A tyrosine on a short helical stretch stood out at this site on a bacterial TfoX N-terminal domain-containing protein, with a proline beside it and acidic side chains nearby.

Target: MAKPEHTPDPEVVAAFDAMIAGVPGVVRKGAQMPYVSVNGNMFASISKANVIGLRLGKVDLAEFLEAFETISFEGVPGHFMKEYAAVPYTLLAQPDTLRAWFARSYAHASALKPKATKR

Starting nanobody: QVQLVESGGGLVQAGGSLRLSCAASGFTNFLAGNAWFRRAPGKEREFVAAIRFLSGTTYYADSVKGRFTISRDHAKNTVSLQMNSLRPEDTAVYYCAASTRLTSPYTSESDYDYWGQGTRVTVSA

This is the structural model for those sequences.
């Protein structure tokens, strides 16, 4: 029979939805690994370890990692994503702060070269 | 990399109250759940109460429901167990536990990666 499917933790999904609501028109996609993208560039996701990853430009990334004492996002086991920070669970309790950083992530991703839809 | 230190244990008469505290230090940003377990003389360690950090959802063993309250002070990085209407059978060493994993219902010892050394509670008749 089929292997057990991963179901994202409902409370992390709720926190992710609250975060992305900070930018109207962003729609969550993906079943096992929820994510958002703009112009074909992913910029936030929930890993199968139930950790939110947030893509940021170089300056914002360095600031985020230091401010929240966190690390690069591990998208799948053993694979750390260079442009992404792991969002600590302590930050999920600060939805206004998280939404502000999500808006910075969106601005960064919106400036990237569009992809995926033309290939 | 997480240390847990319990405090607040002691001797109390039946019907009385105690408040246990558990201070977490170290790399605590990814803690997802906290619990209290207890070990009575001659018995195996058993689940008492847990709190899920993200939602604040709490779980209680049937034997303590309505009498004990688990809570977390986010600013102080502490978890407390308010124990009211204490009974002699509540006599035990109480252990604080913490997990970095999201799981449910958080009632198994295997859900927890970090453990304190325990604090003794004695309830006299």
């Amino acid at each position: 029979m089929a292997k057990p499917e991963h179901t994202p933790d409902p409370e992390v999904v709720a926190a992710f939805d609250a975060m992305i609501a900070g930018v109207p028109g962003v729609v969550r996609k993906g079943a096992q690994m929820p994510y958002v993208s703009v112009n074909g560039n992913m910029f936030a996701s929930i890993s199968k370890a139930n950790v939110i990853g947030l893509r940021l430009g170089k300056v914002d990334l360095a600031e985020f990692l230091e401010a929240f004492e966190t690390i690069s996002f591990e998208g799948v086991p053993g694979h750390f994503m260079k442009e992404y920070a792991a969002v600590p669970y302590t930050l999920l309790a600060q939805p206004d702060t998280l939404r502000a950083w999500f808006a910075r992530s969106y601005a960064h991703a919106s400036a990237l070269k569009p992809k995926a839809t033309k290939r | 990399q997480v240390q847990l230190v319990e405090s607040g244990g002691g001797l109390v008469q039946a019907g009385g109250s105690l408040r246990l505290s558990c201070a977490a230090s170290g790399f605590t940003n990814f803690l997802a759940g906290n619990a209290w377990f207890r070990r009575a003389p001659g018995k195996e360690r058993e689940f008492v109460a847990a709190i899920r950090f993200l939602s604040g959802t709490t779980y209680y063993a049937d034997s303590v429901k309505g009498r004990f309250t688990i809570s977390r002070d986010h600013a102080k990085n502490t978890v407390s167990l308010q124990m009211n209407s204490l009974r002699p059978e509540d006599t035990a060493v109480y252990y604080c536990a913490a997990s970095t994993r999201l799981t449910s219902p958080y009632t198994s010892e295997s859900d927890y990666d970090y453990w304190g050394q325990g604090t003794r509670v004695t309830v006299s008749a």

Numbering is sequential along each chain, not by an antibody scheme. The nanobody's CDR1 lay against that tyrosine, target Y89, while CDR2 faced target D9 and E11, and CDR3 reached both D9 and Y89. The structures and all shifts in binding came from computation, not experiment.

## Mutant 1

R52I/L54Y altered CDR2, where R52 formed salt bridges with target D9 and E11, and L54 rested against target E11 and L92. It scored far below the reference, the starting nanobody. No reliable pose emerged. Losing a positive charge opposite the carboxylates was a plausible cause, though the tyrosine may have contributed.

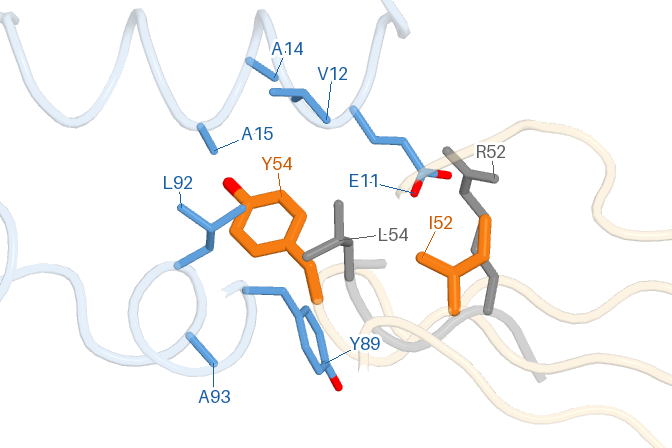
R52I/L54Y near target E11, Y89 and L92, with old side chains gray, new ones orange and target residues blue. Only one of the repeated predictions is pictured each time, with dashes for its possible hydrogen bonds; the text goes by what most predictions agree on, which may be fewer bonds.

## Mutant 2

N29Y replaced a CDR1 asparagine that hydrogen-bonded to the backbone of target F68 and E69, lay against P88, and made main-chain bonds with Y89 and T90. This scored far below the reference and could not be placed with confidence. A ring probably could not fit where the small amide met the target's backbone.

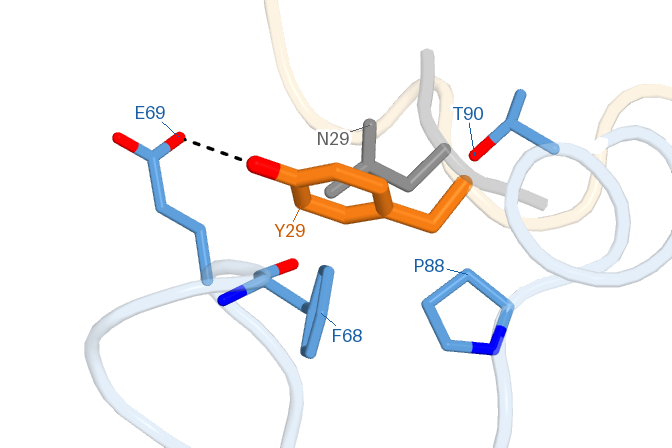
N29Y beside target F68, E69, P88 and T90.

## Mutant 3

F30V shortened the CDR1 side chain covering target A86, V87 and P88. The mutant scored far below the reference, with no dependable binding geometry. Valine is hydrophobic too, but presumably lacked the reach and flat face to cover this patch.

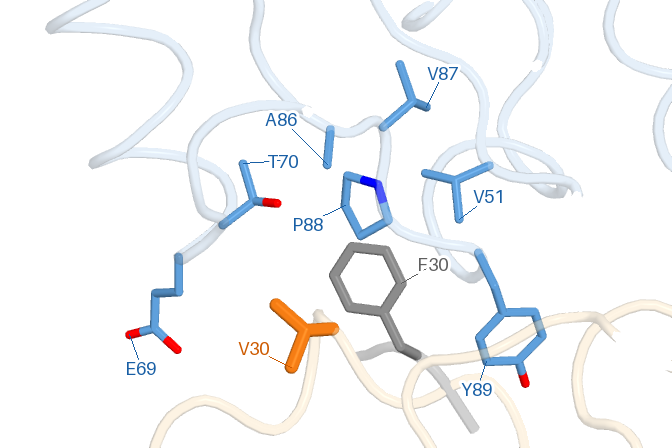
F30V against target A86, V87, P88 and Y89.

## Mutant 4

R101V/S110E changed CDR3 residues that had no lasting contact with the target. It scored below the reference. Binder L102 lost its packing against target N50, suggesting a shifted loop; the more negative charge may also have suited the acidic site poorly.

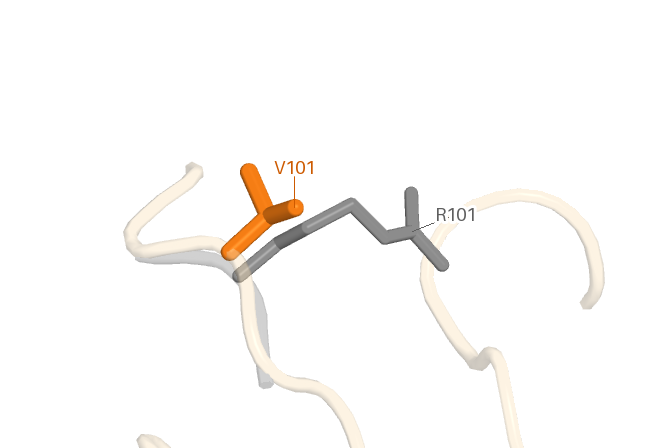
R101V, with no target residue close enough to draw.

## Mutant 5

F30Y/S55R added a hydroxyl to the ring over target A86 to P88 and replaced the CDR2 serine that hydrogen-bonded to target E11. The pair scored far below the reference, leaving the pose uncertain. Either a buried hydroxyl or a crowded arginine could have been responsible.

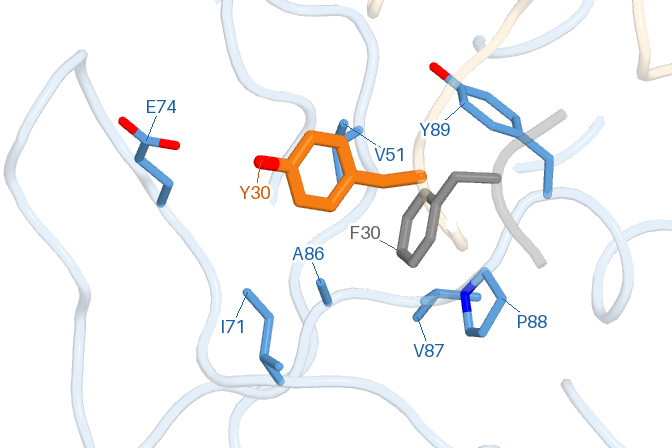
F30Y among target V51, A86, V87 and P88.

## Mutant 6

In L31G/L102D, the CDR1 leucine had only grazed target Y89, whereas the CDR3 leucine sat against target D9, N50 and Y89. The result scored far below the reference and gave no trustworthy complex. Aspartate was probably repelled by target D9, and glycine may have loosened CDR1.

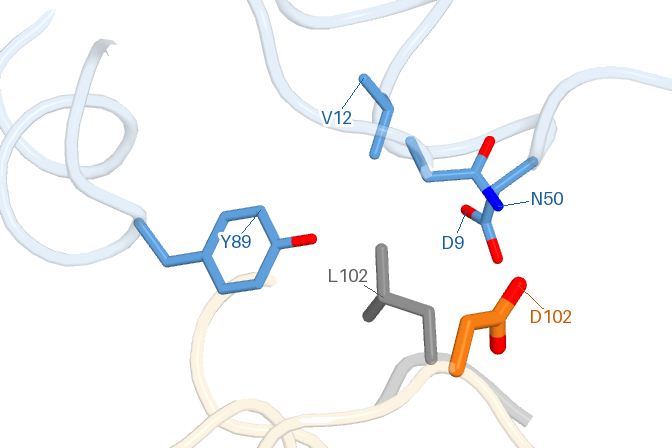
L102D laid onto the earlier design's pose, near target D9, N50 and Y89.

## Mutant 7

T28H/F30Q/F53H involved a threonine that brushed target T90, the ring over target A86 to P88, and a CDR2 phenylalanine without a persistent partner. Together they scored far below the reference. The pose was unresolved; a polar glutamine on a nonpolar patch was a likely culprit, but its effect was not isolated.

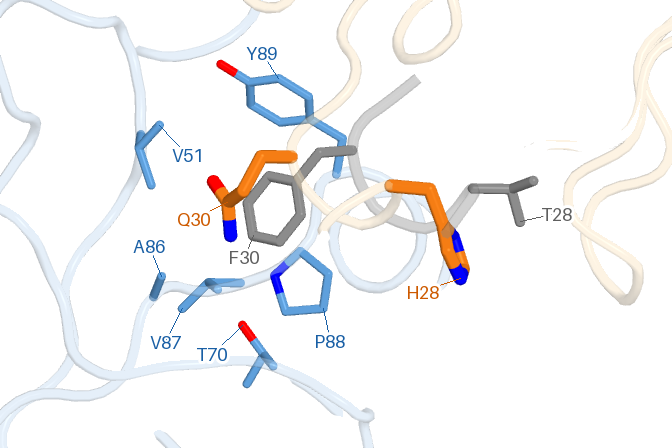
T28H/F30Q near target T70, A86, V87 and P88.

## Mutant 8

N29T/S55K/L102Y replaced the asparagine bonded to the target's backbone, the serine bonded to target E11, and the leucine against target D9, N50 and Y89. It scored far below the reference, without a convincing placement. Threonine may have failed to reproduce the amide's bonds, or lysine may have been too long.

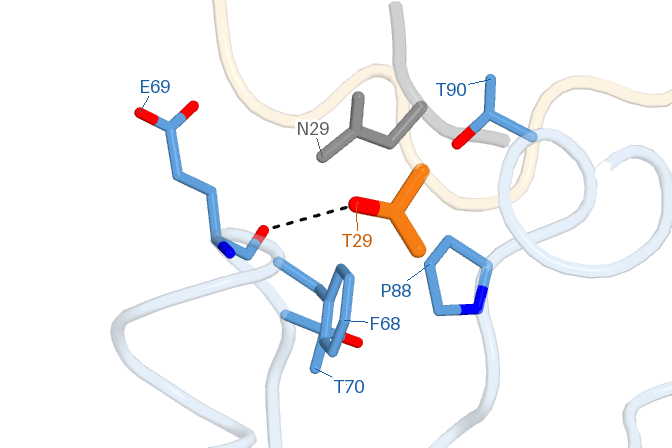
N29T beside target F68, E69, P88 and T90.

## Mutant 9

L102Y/T103Q changed that same CDR3 leucine on target D9, N50 and Y89, along with a neighbor that made no regular contact. This mutant scored above the reference and took its place. Y102 still lay against target D9 and Y89, reached E11 and V12, hydrogen-bonded to E11 and made a backbone hydrogen bond with N50. Q103 merely skimmed target D9. The tyrosine's length and polar tip were the likelier source of the gain, though it was never tested alone. By inference, mutant 8 had suffered from N29T, S55K or both.

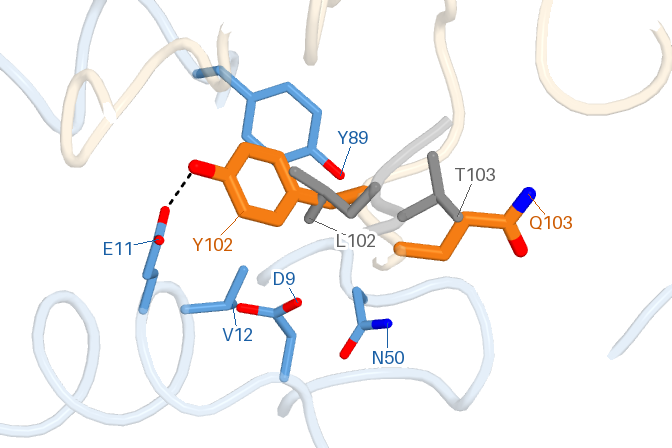
L102Y/T103Q with target D9, E11, V12, N50 and Y89.

## Mutant 10

L31I swapped the CDR1 leucine at the fringe of target Y89 for its isomer. It scored above the reference and was carried forward with L102Y/T103Q. I31 touched Y89 just as lightly, so the contacts did not explain the gain.

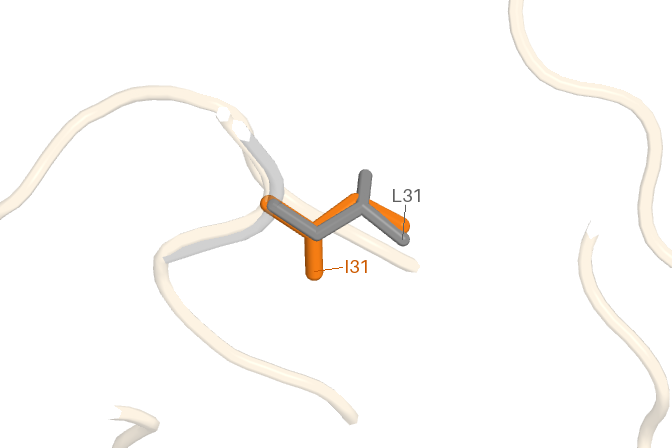
L31I, with no target residue within drawing range.

## Mutant 11

Y106F removed a hydroxyl from a CDR3 residue with no stable target contact. It scored about level with the reference and was not kept. The phenylalanine also stayed out of the interface, so the hydroxyl probably mattered little.

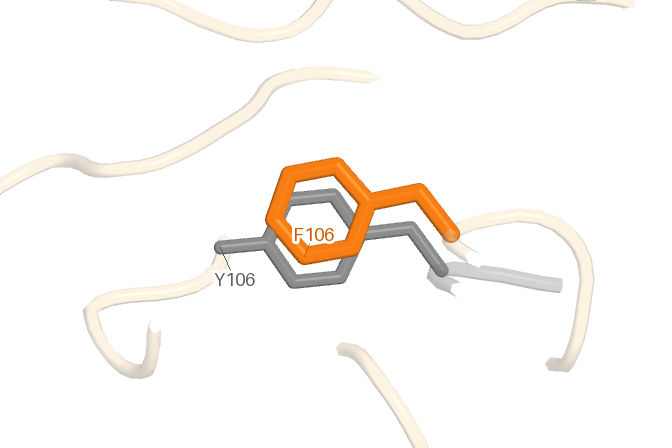
Y106F, with no target residue near enough to show.

## Mutant 12

I31Y/A32L enlarged adjacent CDR1 residues, the first glancing off target Y89 and the second tucked against it. The combination scored far below the reference. Y31 remained marginal, while L32 met target N50 instead of Y89. Binder N29 lost its main-chain bond to target T90, and binder F30 and R52 lost packing against target Y89 and E11, respectively. New contacts with target P10, V51 and I71 did not compensate. The extra bulk seemed to have pushed the nanobody out of register.

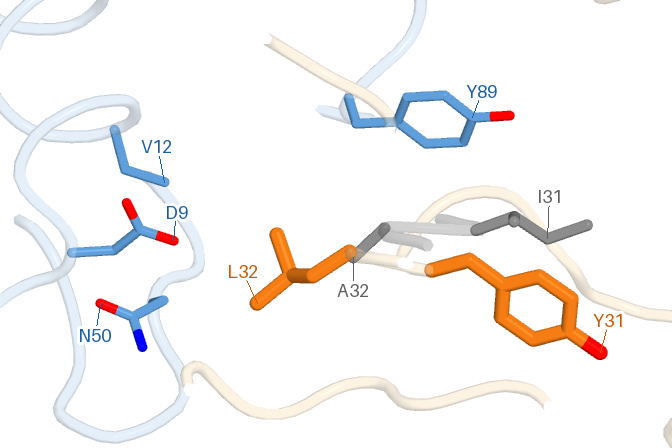
I31Y/A32L near target D9, V12, N50 and Y89.

## Mutant 13

N29S/S55E replaced the asparagine, whose side chain now bonded to target T90 and the F68 backbone, and the serine, which held target E11 through both side chain and backbone. It scored far below the reference, and no clear pose was found. Serine was perhaps too short at position 29, while glutamate at 55 would have faced a like charge.

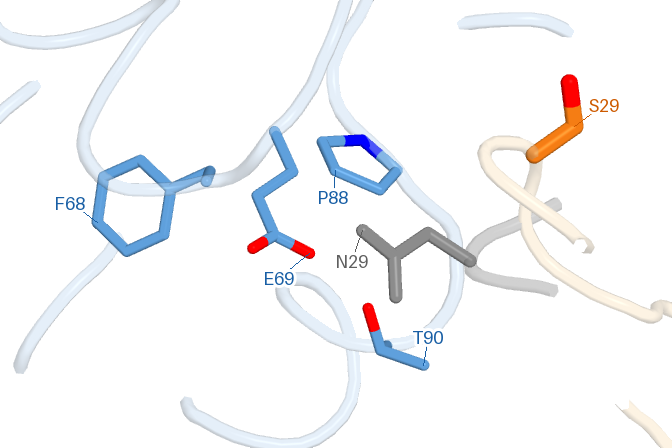
N29S laid onto the earlier design's pose, beside target F68, E69, P88 and T90.

## Mutant 14

R52Y/S55A removed the arginine paired with target D9 and E11 and the hydroxyl bonded to E11. These substitutions scored far below the reference. With the complex poorly defined, the cause could only be inferred: CDR2 had probably lost its polar hold on the carboxylates.

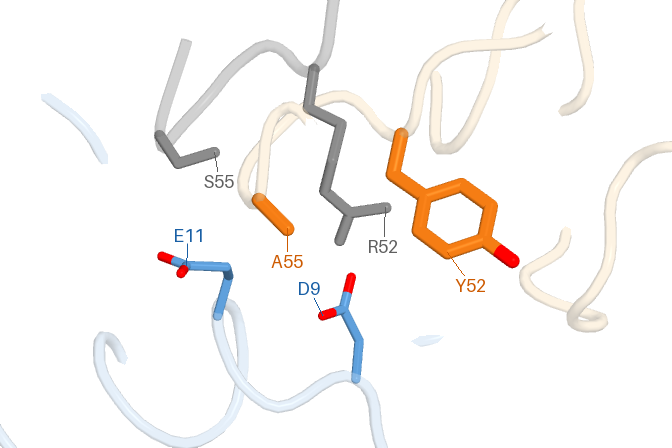
R52Y/S55A opposite target D9 and E11.

## Mutant 15

P105A/Y106F/S108R altered a stretch of CDR3 with no sustained target contact. Scoring above the reference, it became the new one. None of the new residues engaged the target steadily, so contacts offered no explanation. Since Y106F alone had been neutral, altered loop flexibility or added positive charge may have helped.

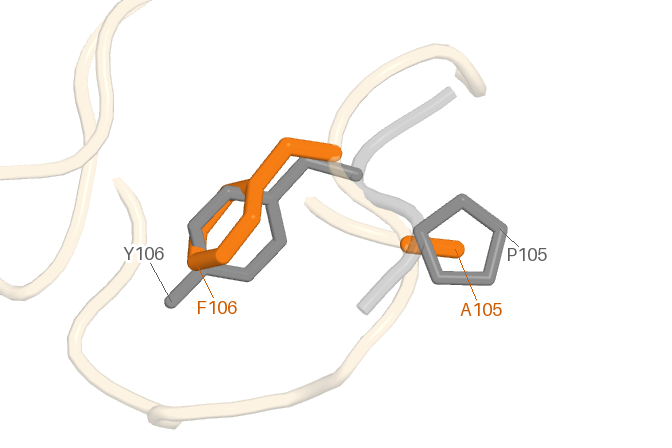
P105A/Y106F, with no target residue close enough to appear.

## Mutant 16

F27G/Y102F removed a CDR1 ring that lightly touched target E69, and the hydroxyl of the CDR3 tyrosine bonded to target E11. The mutant scored far below the reference. G27 made no consistent contact; F102 stayed against target D9, V12, N50 and Y89 but lost E11 entirely, along with the backbone bond to N50. That suggested the hydroxyl mattered, although glycine could also have destabilized CDR1.

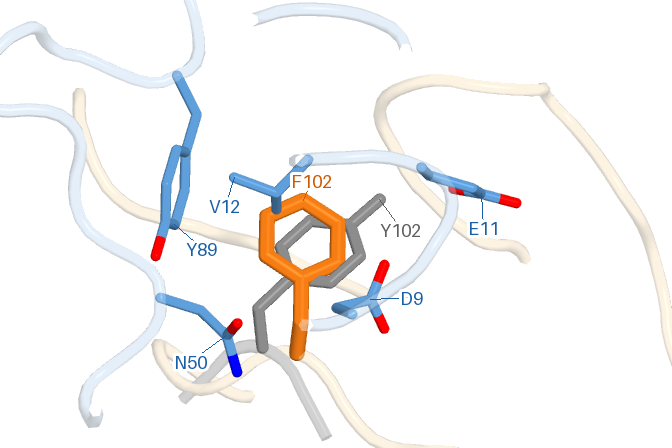
Y102F with target D9, E11, V12, N50 and Y89.

## The resulting design

The best design was mutant 15, which carried L31I/L102Y/T103Q/P105A/Y106F/S108R. It scored far above the starting nanobody and had a confidently predicted interface.

Final nanobody: QVQLVESGGGLVQAGGSLRLSCAASGFTNFIAGNAWFRRAPGKEREFVAAIRFLSGTTYYADSVKGRFTISRDHAKNTVSLQMNSLRPEDTAVYYCAASTRYQSAFTRESDYDYWGQGTRVTVSA

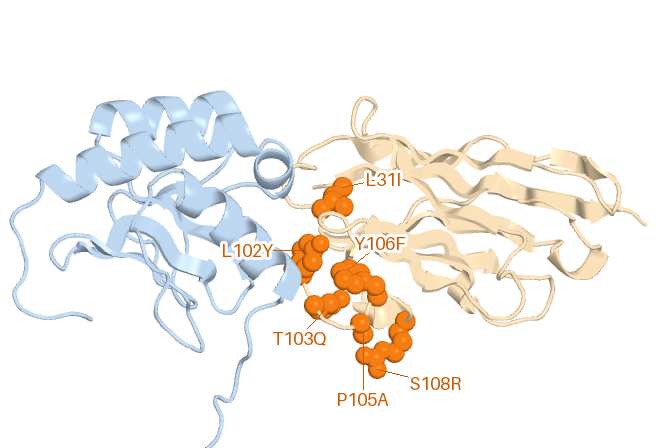
The final complex, with the target pale blue, the binder pale orange and side chains that differ from the start as orange spheres.

## What the target wanted

Along target A86 to T90, the predictions favored a closely fitted CDR1: asparagine at binder position 29 for hydrogen bonds to the target's backbone, phenylalanine at 30 for nonpolar packing, and a small alanine at 32 against target Y89. Binder F53 and L54 added hydrophobic cover nearby.

Around target D9 and E11, they favored a positive charge and well-placed hydrogen-bond donors: arginine at binder position 52, compact serine at 55 and tyrosine at 102. Isoleucine at 31 and the P105A/Y106F/S108R group also helped predicted binding, without new contacts of their own.

The clearest things to avoid were a bulky ring at binder position 29 and a short side chain at 30. Combined substitutions also argued, less directly, against bulk at 31 and 32, losing R52, long charged residues at 55, and carboxylates facing the target's acidic patch.